Scientist: A lone glutamate sits among uncharged neighbours at this site on the aspartyl/asparaginyl/proline hydroxylase domain-containing protein from Synechococcus lacustris. We have that target and a 71-residue minibinder.

Target: MIKYGHLDIDVRRAKLTQIKFADLHECYRQYEQLDTYYNKQNSSIWQMFDDDCPDWVWQIASRLLESLDENPGYVVSIVRIDPGNTIPNHVDAHFKVQEKYGKGKTARYLIMLEDWKSGHYYEIHNQPYIKWRKGDWTLFGSDDWHLAGNMGDEPFYSMQVTVKYD

Starting binder: MSEEDYRKKVLIFVDFNSKGFKVKESEFEETKDGLLITVYVEKGEDVSKEEAEKIVKEIKEKYNIDRIFLD

Structure prediction before any mutation:
Amino acid sequence: MIKYGHLDIDVRRAKLTQIKFADLHECYRQYEQLDTYYNKQNSSIWQMFDDDCPDWVWQIASRLLESLDENPGYVVSIVRIDPGNTIPNHVDAHFKVQEKYGKGKTARYLIMLEDWKSGHYYEIHNQPYIKWRKGDWTLFGSDDWHLAGNMGDEPFYSMQVTVKYD
Amino acid sequence: MSEEDYRKKVLIFVDFNSKGFKVKESEFEETKDGLLITVYVEKGEDVSKEEAEKIVKEIKEKYNIDRIFLD
Repeated sequence: MIKYGHLDIDVRRAKLTQIKFADLHECYRQYEQLDTYYNKQNSSIWQMFDDDCPDWVWQIASRLLESLDENPGYVVSIVRIDPGNTIPNHVDAHFKVQEKYGKGKTARYLIMLEDWKSGHYYEIHNQPYIKWRKGDWTLFGSDDWHLAGNMGDEPFYSMQVTVKYD
Repeated sequence: MSEEDYRKKVLIFVDFNSKGFKVKESEFEETKDGLLITVYVEKGEDVSKEEAEKIVKEIKEKYNIDRIFLD
């Protein structure tokens, strides 16, 4: 079941632009997770394994998971979708968190790092997710189909906290 | 624009993009006879002219697009 919530976060655009992003397609080629012809050119990802994790990222993840009864293993990534780019409808196997903590049941928190802007789009199980506020989050599993796109004129920044809970 | 029209606009964009096209512009015009949809696209260099025409026809039918201009 897909869940929604909110976490008050104080992230400014200046902190987002300091992140050293890598090509999303390059980061996932070995897992064959994203297989679209144009996605690799203008969508980017930062992962906690690729660079030092900034304090503000740790603070968001820690606060998000603080209410859980157990401390799950987790990994963090930040995705930037540039104008004109999409991530087509897909599921994620959550390989990174399972490499670190072993195979098991996983889920992903998607946290919106800025207020919604016209042309930014997310969809889970064919249900639109738009008009979010900065800090709004959704939680979905490894079998939940989702897509994203950016028809706007500004980058779309989101944060993923992928947890292993068994 | 209604949420449903916005979703349709995005899905057209996603579908073209995933098949090797760039969407230059899409126009959703409300008229008294209904919604008029026009889409302007470029094919990628890896898409043959024949395959591009097939894809354009398929997407046009899928989303009931009124006109598609292939650059």

How do they meet?

Colleague: The complexes are modelled, and every binding outcome is a prediction drawn from them, with nothing measured. The binder lays its first helix across a patch of target strands and loops, where that glutamate is Glu123. Each mutant is compared with the reference, the best design so far, which at first is the starting binder.

Scientist: What does Arg7Glu, in the binder's first helix, do?

Colleague: Predicted binding is sharply reduced. Arg7 forms a salt bridge with the target's Glu123 and rests against its Pro128, whereas the mutant has no reliable pose. Reversing the charge probably turns attraction to Glu123 into repulsion.

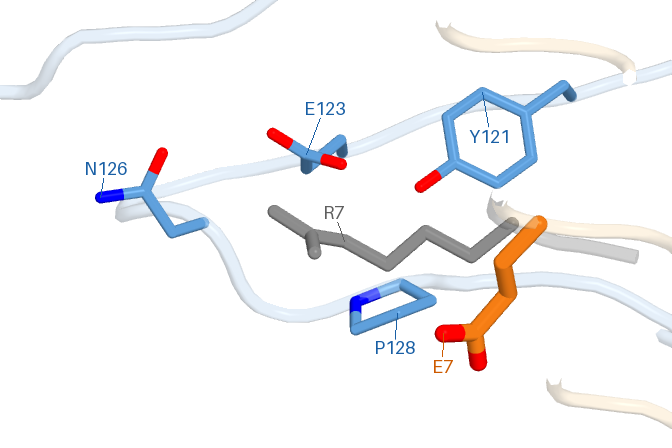
Arg7Glu near the target's Tyr121, Glu123, Asn126 and Pro128, with the old side chain gray, the new one orange and target residues blue. These views use one predicted model apiece and draw its polar contacts as dashes; the text counts only contacts that most of the models share.

Scientist: And Phe13Gly/Asn17Ala, further along that helix?

Colleague: Predicted binding is greatly reduced, and the binder finds no convincing placement. Phe13 covers the target's Gly84, Thr86, Asn150 and Met151, while Asn17 hydrogen-bonds to Thr86 and the backbone of Gly84. The mutant gives up both the ring and the amide, and glycine may loosen the helix, so I can't divide the blame.

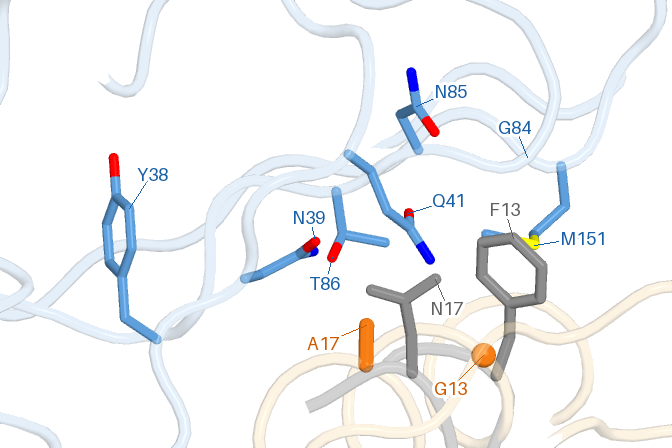
Phe13Gly/Asn17Ala with the target's Gly84, Asn85, Thr86 and Met151.

Scientist: How does Val14Ile fare?

Colleague: It leaves predicted binding essentially unchanged. Valine touches the target's Thr86, Pro88 and Leu147, and isoleucine keeps Thr86 and Pro88. Elsewhere, binder Glu3 gains a salt bridge to target Lys131, and Arg7 trades its Pro128 contact for a hydrogen bond to Tyr121. The rearrangement brings no net benefit, so valine stays.

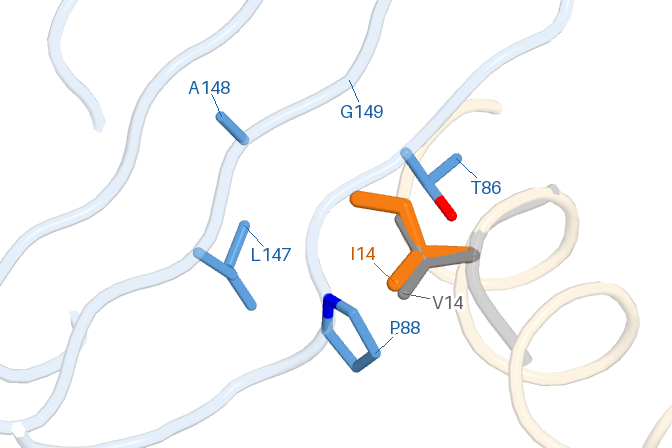
Val14Ile beside the target's Thr86, Pro88 and Leu147.

Scientist: What about Glu3Ala, near the start of the helix?

Colleague: Predicted binding is improved, and this mutant becomes the reference. Glutamate only grazes the target's Pro128 and Ile130, whereas alanine settles against Pro128. Binder Arg7 gains packing on Tyr121 and hydrogen bonds to Asn126, including its backbone, although binder Tyr6 loses its Met151 contact and its bonds to the backbone of Gly119 and His120. A small nonpolar group plausibly suits the proline ring better than a carboxylate does.

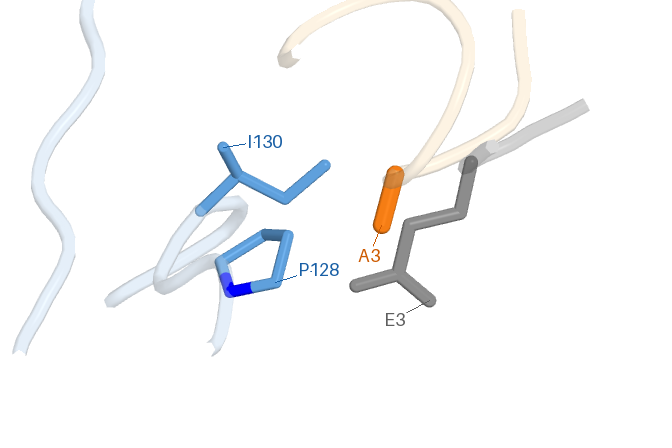
Glu3Ala next to the target's Pro128 and Ile130.

Scientist: With Ala3 in place, what comes of Ser18Ile?

Colleague: A large reduction in predicted binding. The serine just brushes the target's Asn39, and the isoleucine just brushes its Pro88. Such faint contacts don't explain the drop.

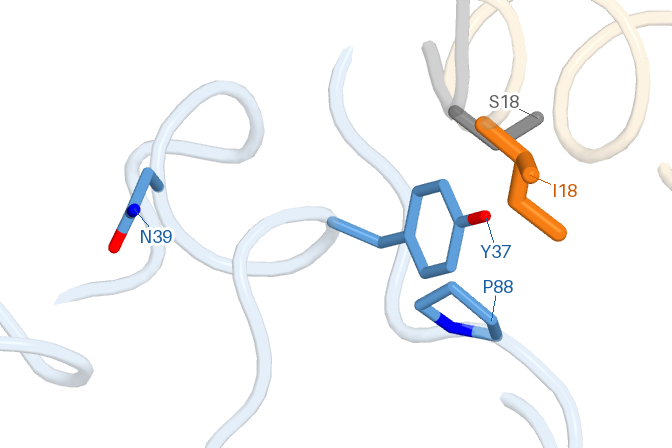
Ser18Ile with the target's Tyr37, Asn39 and Pro88.

Scientist: And Arg7His?

Colleague: Predicted binding is reduced. Histidine hydrogen-bonds to the target's Tyr121 and Glu123, but lacks arginine's salt bridge, its bonds to Asn126 and its packing on Tyr121, Asn126 and Pro128. Histidine is shorter and mostly neutral, so I infer that this spot favors reach and positive charge.

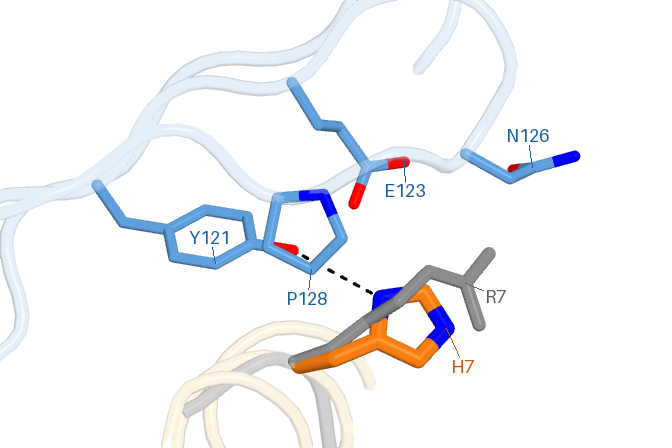
Arg7His among the target's Tyr121, Glu123, Asn126 and Pro128.

Scientist: Where does Val10Gly/Asn17Glu lead?

Colleague: To heavily reduced predicted binding, with no dependable pose. Glycine removes the side chain that lies on the target's Tyr121, Leu147 and Met151. Glutamate replaces an amide bonded to Thr86 and to the backbone of Gly84 and Thr86, and a carboxylate cannot donate hydrogen bonds. Either mutation could be responsible, or both.

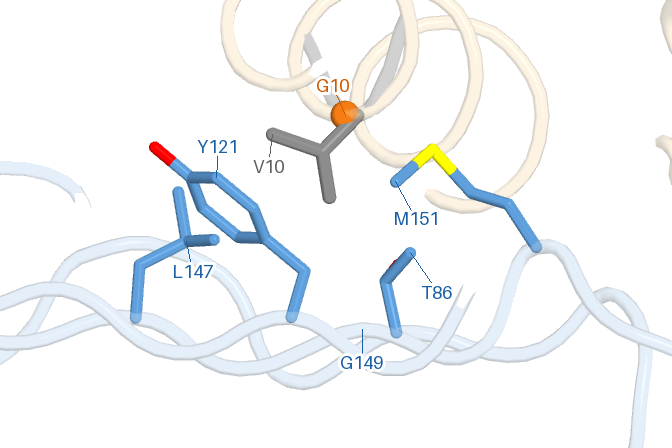
Val10Gly, with the mutant laid onto the earlier pose, near the target's Tyr121, Leu147 and Met151.

Scientist: What happens with Phe13Tyr?

Colleague: Predicted binding is improved, so Tyr13 joins Ala3 in the reference. Both rings lie against the target's Gly84 and Met151, where glycine's lack of a side chain can let a flat ring approach closely. The added hydroxyl shows no new hydrogen bond, so the contacts leave the gain unexplained.

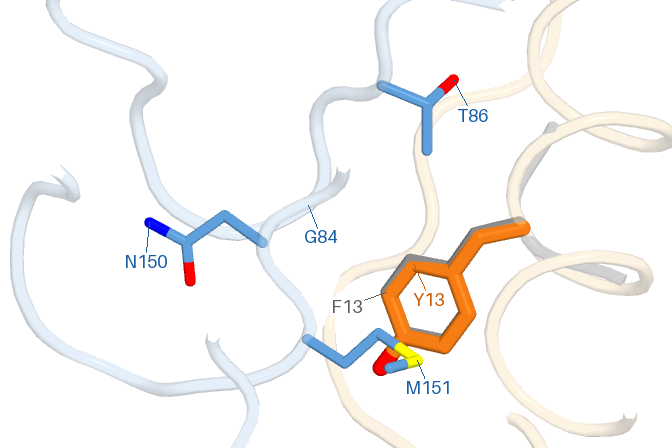
Phe13Tyr by the target's Gly84, Thr86, Asn150 and Met151.

Scientist: And Val41Leu, in the binder's second strand?

Colleague: Predicted binding is about the same. Neither side chain makes lasting contact with the target, and the reference keeps valine.

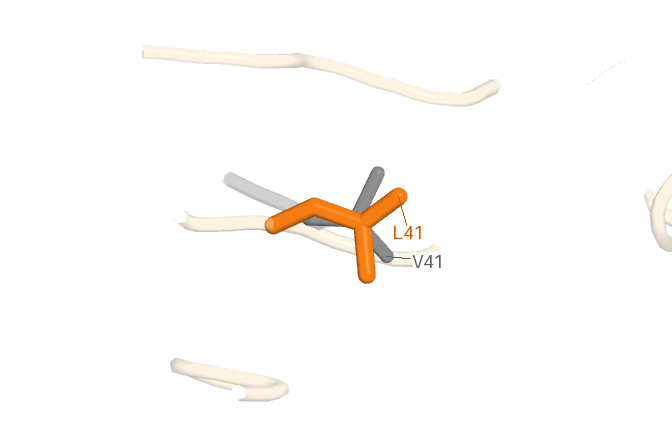
Val41Leu, with no target residue near enough to draw.

Scientist: Back on the first helix, what does Asn17Val do?

Colleague: Predicted binding is strongly reduced. Asparagine leans on the target's Gln41 and hydrogen-bonds to Thr86 and the backbone of Gly84 and Thr86. Valine merely skims Gly84 and Thr86. It is similar in size but has no polar group, which suggests that this strand edge needs a hydrogen-bonding partner. This time the loss belongs to position 17 alone.

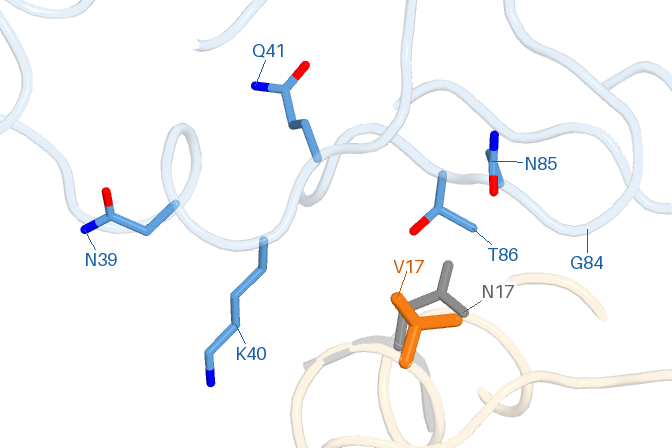
Asn17Val facing the target's Gln41, Gly84, Asn85 and Thr86.

Scientist: How about Tyr6Arg?

Colleague: Predicted binding is much reduced, and the pose shifts. Tyrosine nestles against the target's Trp116, Tyr121 and Ile130. Arginine goes to Ser118 and Gly119, bonds to the Met151 backbone and forms a salt bridge with Asp153. Binder Val10 picks up Gly149, but Ala3 leaves Pro128, and Arg7 loses its Glu123 salt bridge and Asn126 backbone bond. The new ion pair apparently cannot repay losing the aromatic packing and those neighbouring contacts.

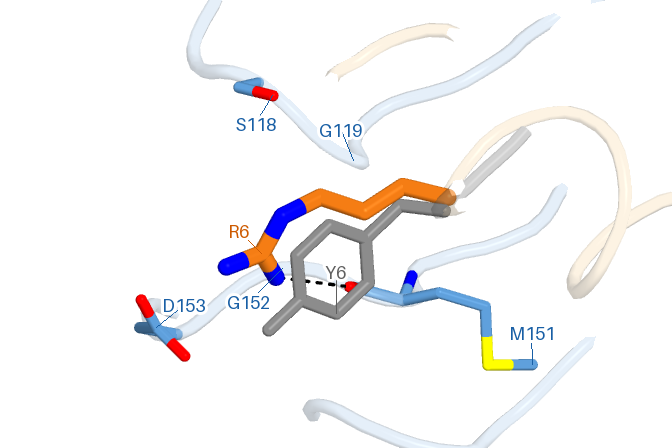
Tyr6Arg, with the old binder laid onto the new pose, near the target's Ser118, Gly119, Met151 and Asp153.

Scientist: And Tyr13Lys?

Colleague: That reduces predicted binding. Lysine keeps the target's Gly84 and Met151, adds Thr86 and bonds to the Gly84 backbone, but the binder moves. Its Ala3, Tyr6 and Val10 gain Ile130, Gly119 and Gly149 respectively, while Val10 and Val14 lose Leu147 and Arg7 loses the Asn126 backbone. A ring at 13 may seat the helix better than a flexible, charged chain.

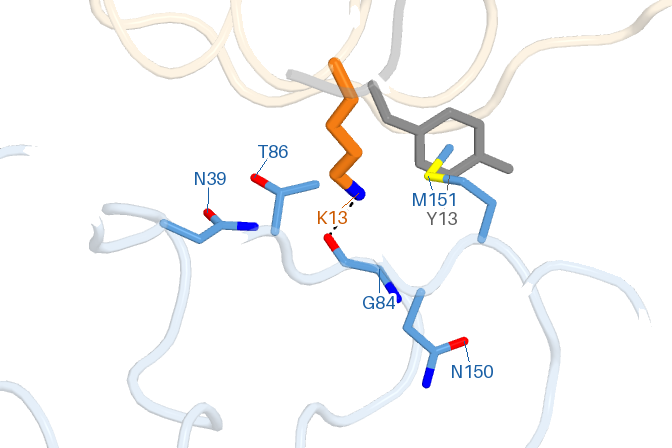
Tyr13Lys beside the target's Gly84, Thr86 and Met151.

Scientist: What is the effect of Ala3Pro?

Colleague: Predicted binding holds about level. Proline sits against the target's Pro128 just as alanine does. It too is compact and nonpolar, and a helix often tolerates proline in its first turn. Alanine stays.

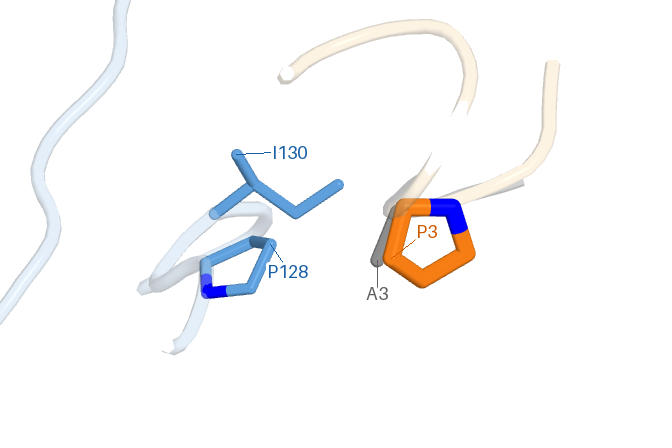
Ala3Pro near the target's Pro128 and Ile130.

Scientist: What about Val10Tyr/Val14Ser?

Colleague: Predicted binding is improved, and both mutations enter the reference. Tyr10 retains valine's partners on the target, Tyr121, Leu147 and Met151, extends to Thr86, Ala148 and Gly149, and hydrogen-bonds to the backbone of Ile87. Ser14 keeps Thr86 but gives up Pro88 and Leu147, and binder Arg7 no longer packs against Asn126. The smaller residue at 14 may make room for the ring one helical turn away, but this mutant can't apportion the credit.

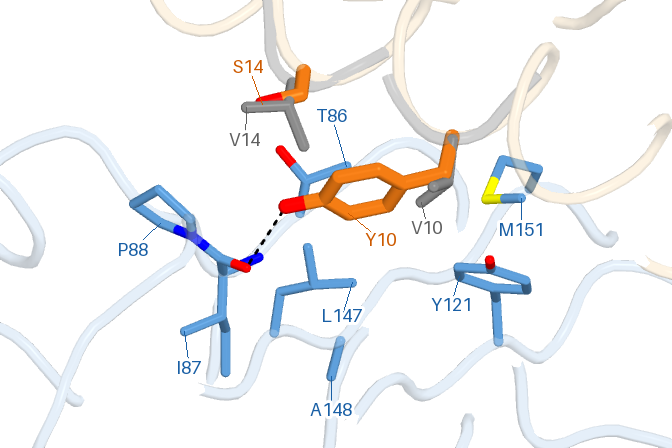
Val10Tyr/Val14Ser against the target's Thr86, Ile87, Tyr121, Leu147 and Met151.

Scientist: And Asp15Glu/Ser18Lys on that background?

Colleague: Predicted binding is effectively unchanged, so neither is kept. Neither position holds a stable contact with the target before or after. Since a long lysine is tolerated at 18 here, size alone seems a poor explanation for the earlier isoleucine result.

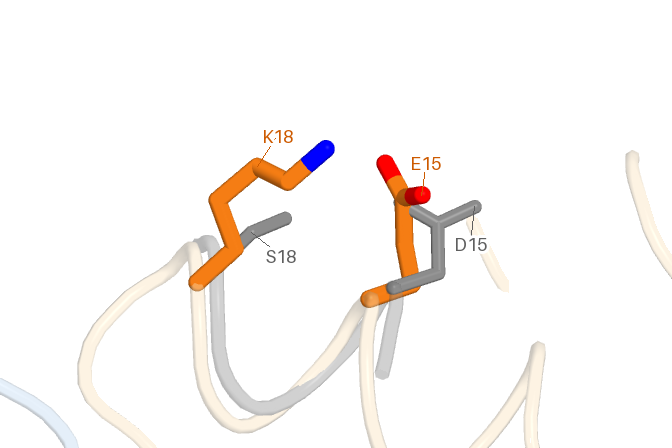
Asp15Glu/Ser18Lys, with no target residue close enough to show.

Scientist: What does Tyr10Leu give?

Colleague: A steep reduction in predicted binding. Leucine still reaches the target's Thr86, Tyr121, Leu147, Gly149 and Met151, but misses Ala148 and cannot bond to the Ile87 backbone. With Ser14 alongside, hydrophobic contact alone appears insufficient.

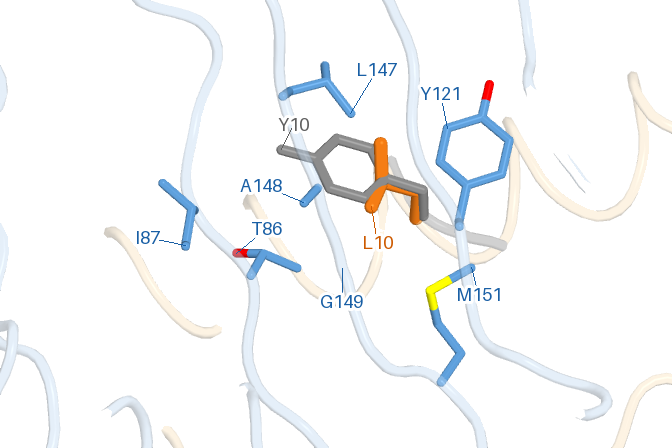
Tyr10Leu among the target's Thr86, Ile87, Tyr121, Leu147 and Ala148.

Scientist: And Tyr10Met?

Colleague: Predicted binding is greatly reduced here too. Methionine touches all of tyrosine's packing partners, including the target's Ala148, and binder Arg7 regains its packing on Asn126. What is missing is the Ile87 hydrogen bond and the rigid, flat ring. Both replacements point to those features, without separating one from the other.

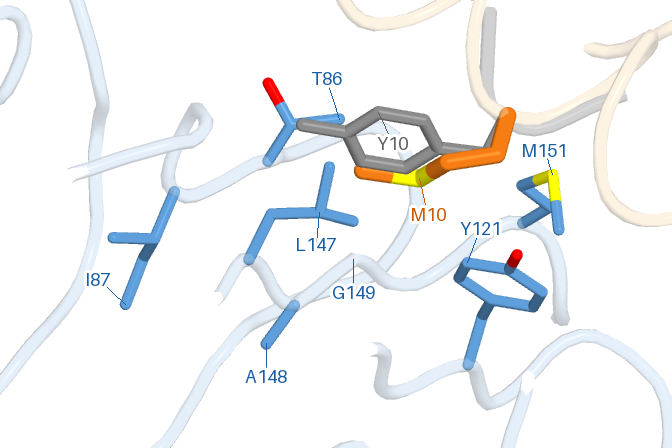
Tyr10Met among the target's Thr86, Ile87, Tyr121, Ala148 and Met151.

Scientist: How does Asp15Glu do by itself?

Colleague: Predicted binding stays much as it is. Neither acid engages the target in a sustained way, so the extra length probably has nothing to act on. Aspartate remains.

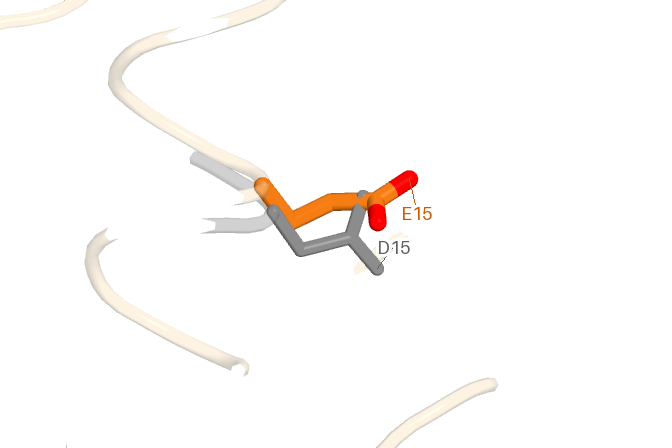
Asp15Glu, with no target residue within drawing range.

Scientist: And Val56Ala, in the binder's second helix?

Colleague: There is no real change in predicted binding. Neither valine nor alanine has a persistent target contact, and the mutation is not carried forward.

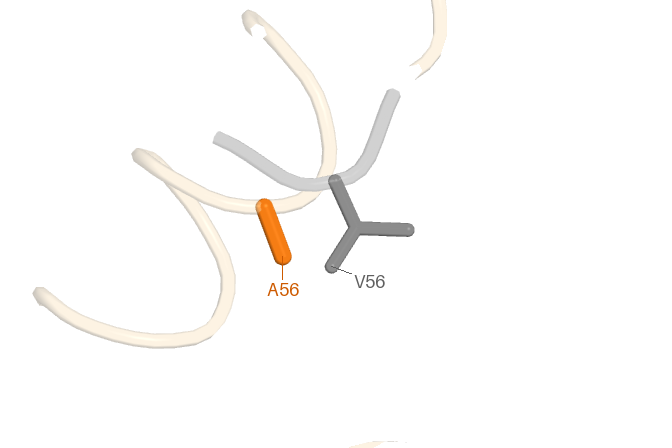
Val56Ala, with no target residue nearby to draw.

Scientist: Which design comes out best overall?

Colleague: The one carrying Glu3Ala/Val10Tyr/Phe13Tyr/Val14Ser. Its predicted binding is greatly improved over the start, and its interface is modelled with confidence.

Final binder: MSAEDYRKKYLIYSDFNSKGFKVKESEFEETKDGLLITVYVEKGEDVSKEEAEKIVKEIKEKYNIDRIFLD

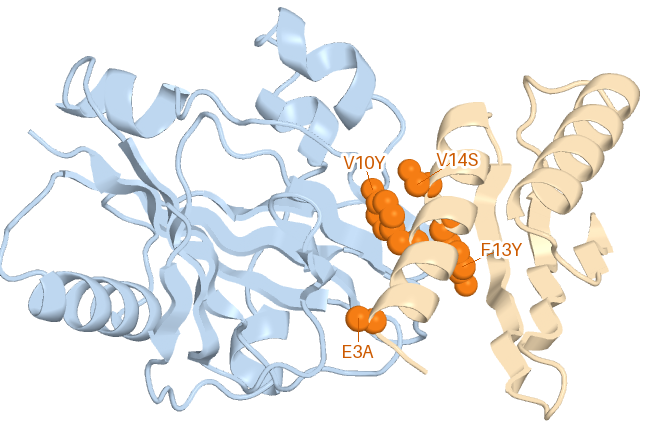
The whole final complex, with the target pale blue, the binder pale orange and the side chains that differ from the start as orange spheres.

Scientist: So what does this target want from a binder?

Colleague: The predictions favor one helical face carried by binder positions 6, 7, 10, 13 and 17. Tyr6 lies against the target's Trp116, Tyr121 and Ile130 and hydrogen-bonds to Ser118. Arg7 supplies a long, positive side chain for Glu123 and the Asn126 backbone. Tyr10, paired with a small Ser14, spreads across Tyr121, Leu147 and Met151 and bonds to the Ile87 backbone. Position 13 prefers a ring over Gly84 and Met151, tyrosine ahead of phenylalanine, and Asn17 offers an amide to Thr86. At the edge, alanine or proline at 3 suits Pro128. Binder Lys9 also touches Met151, but is untested.

The predictions argue against arginine at 6, glutamate or histidine at 7, leucine or methionine at 10, lysine at 13, valine at 17 and, for unclear reasons, isoleucine at 18. They also disfavor the paired mutations that strip 10 or 13 to glycine while replacing Asn17. The changes at 15, 41 and 56, which make no lasting target contact, offer no predicted gain.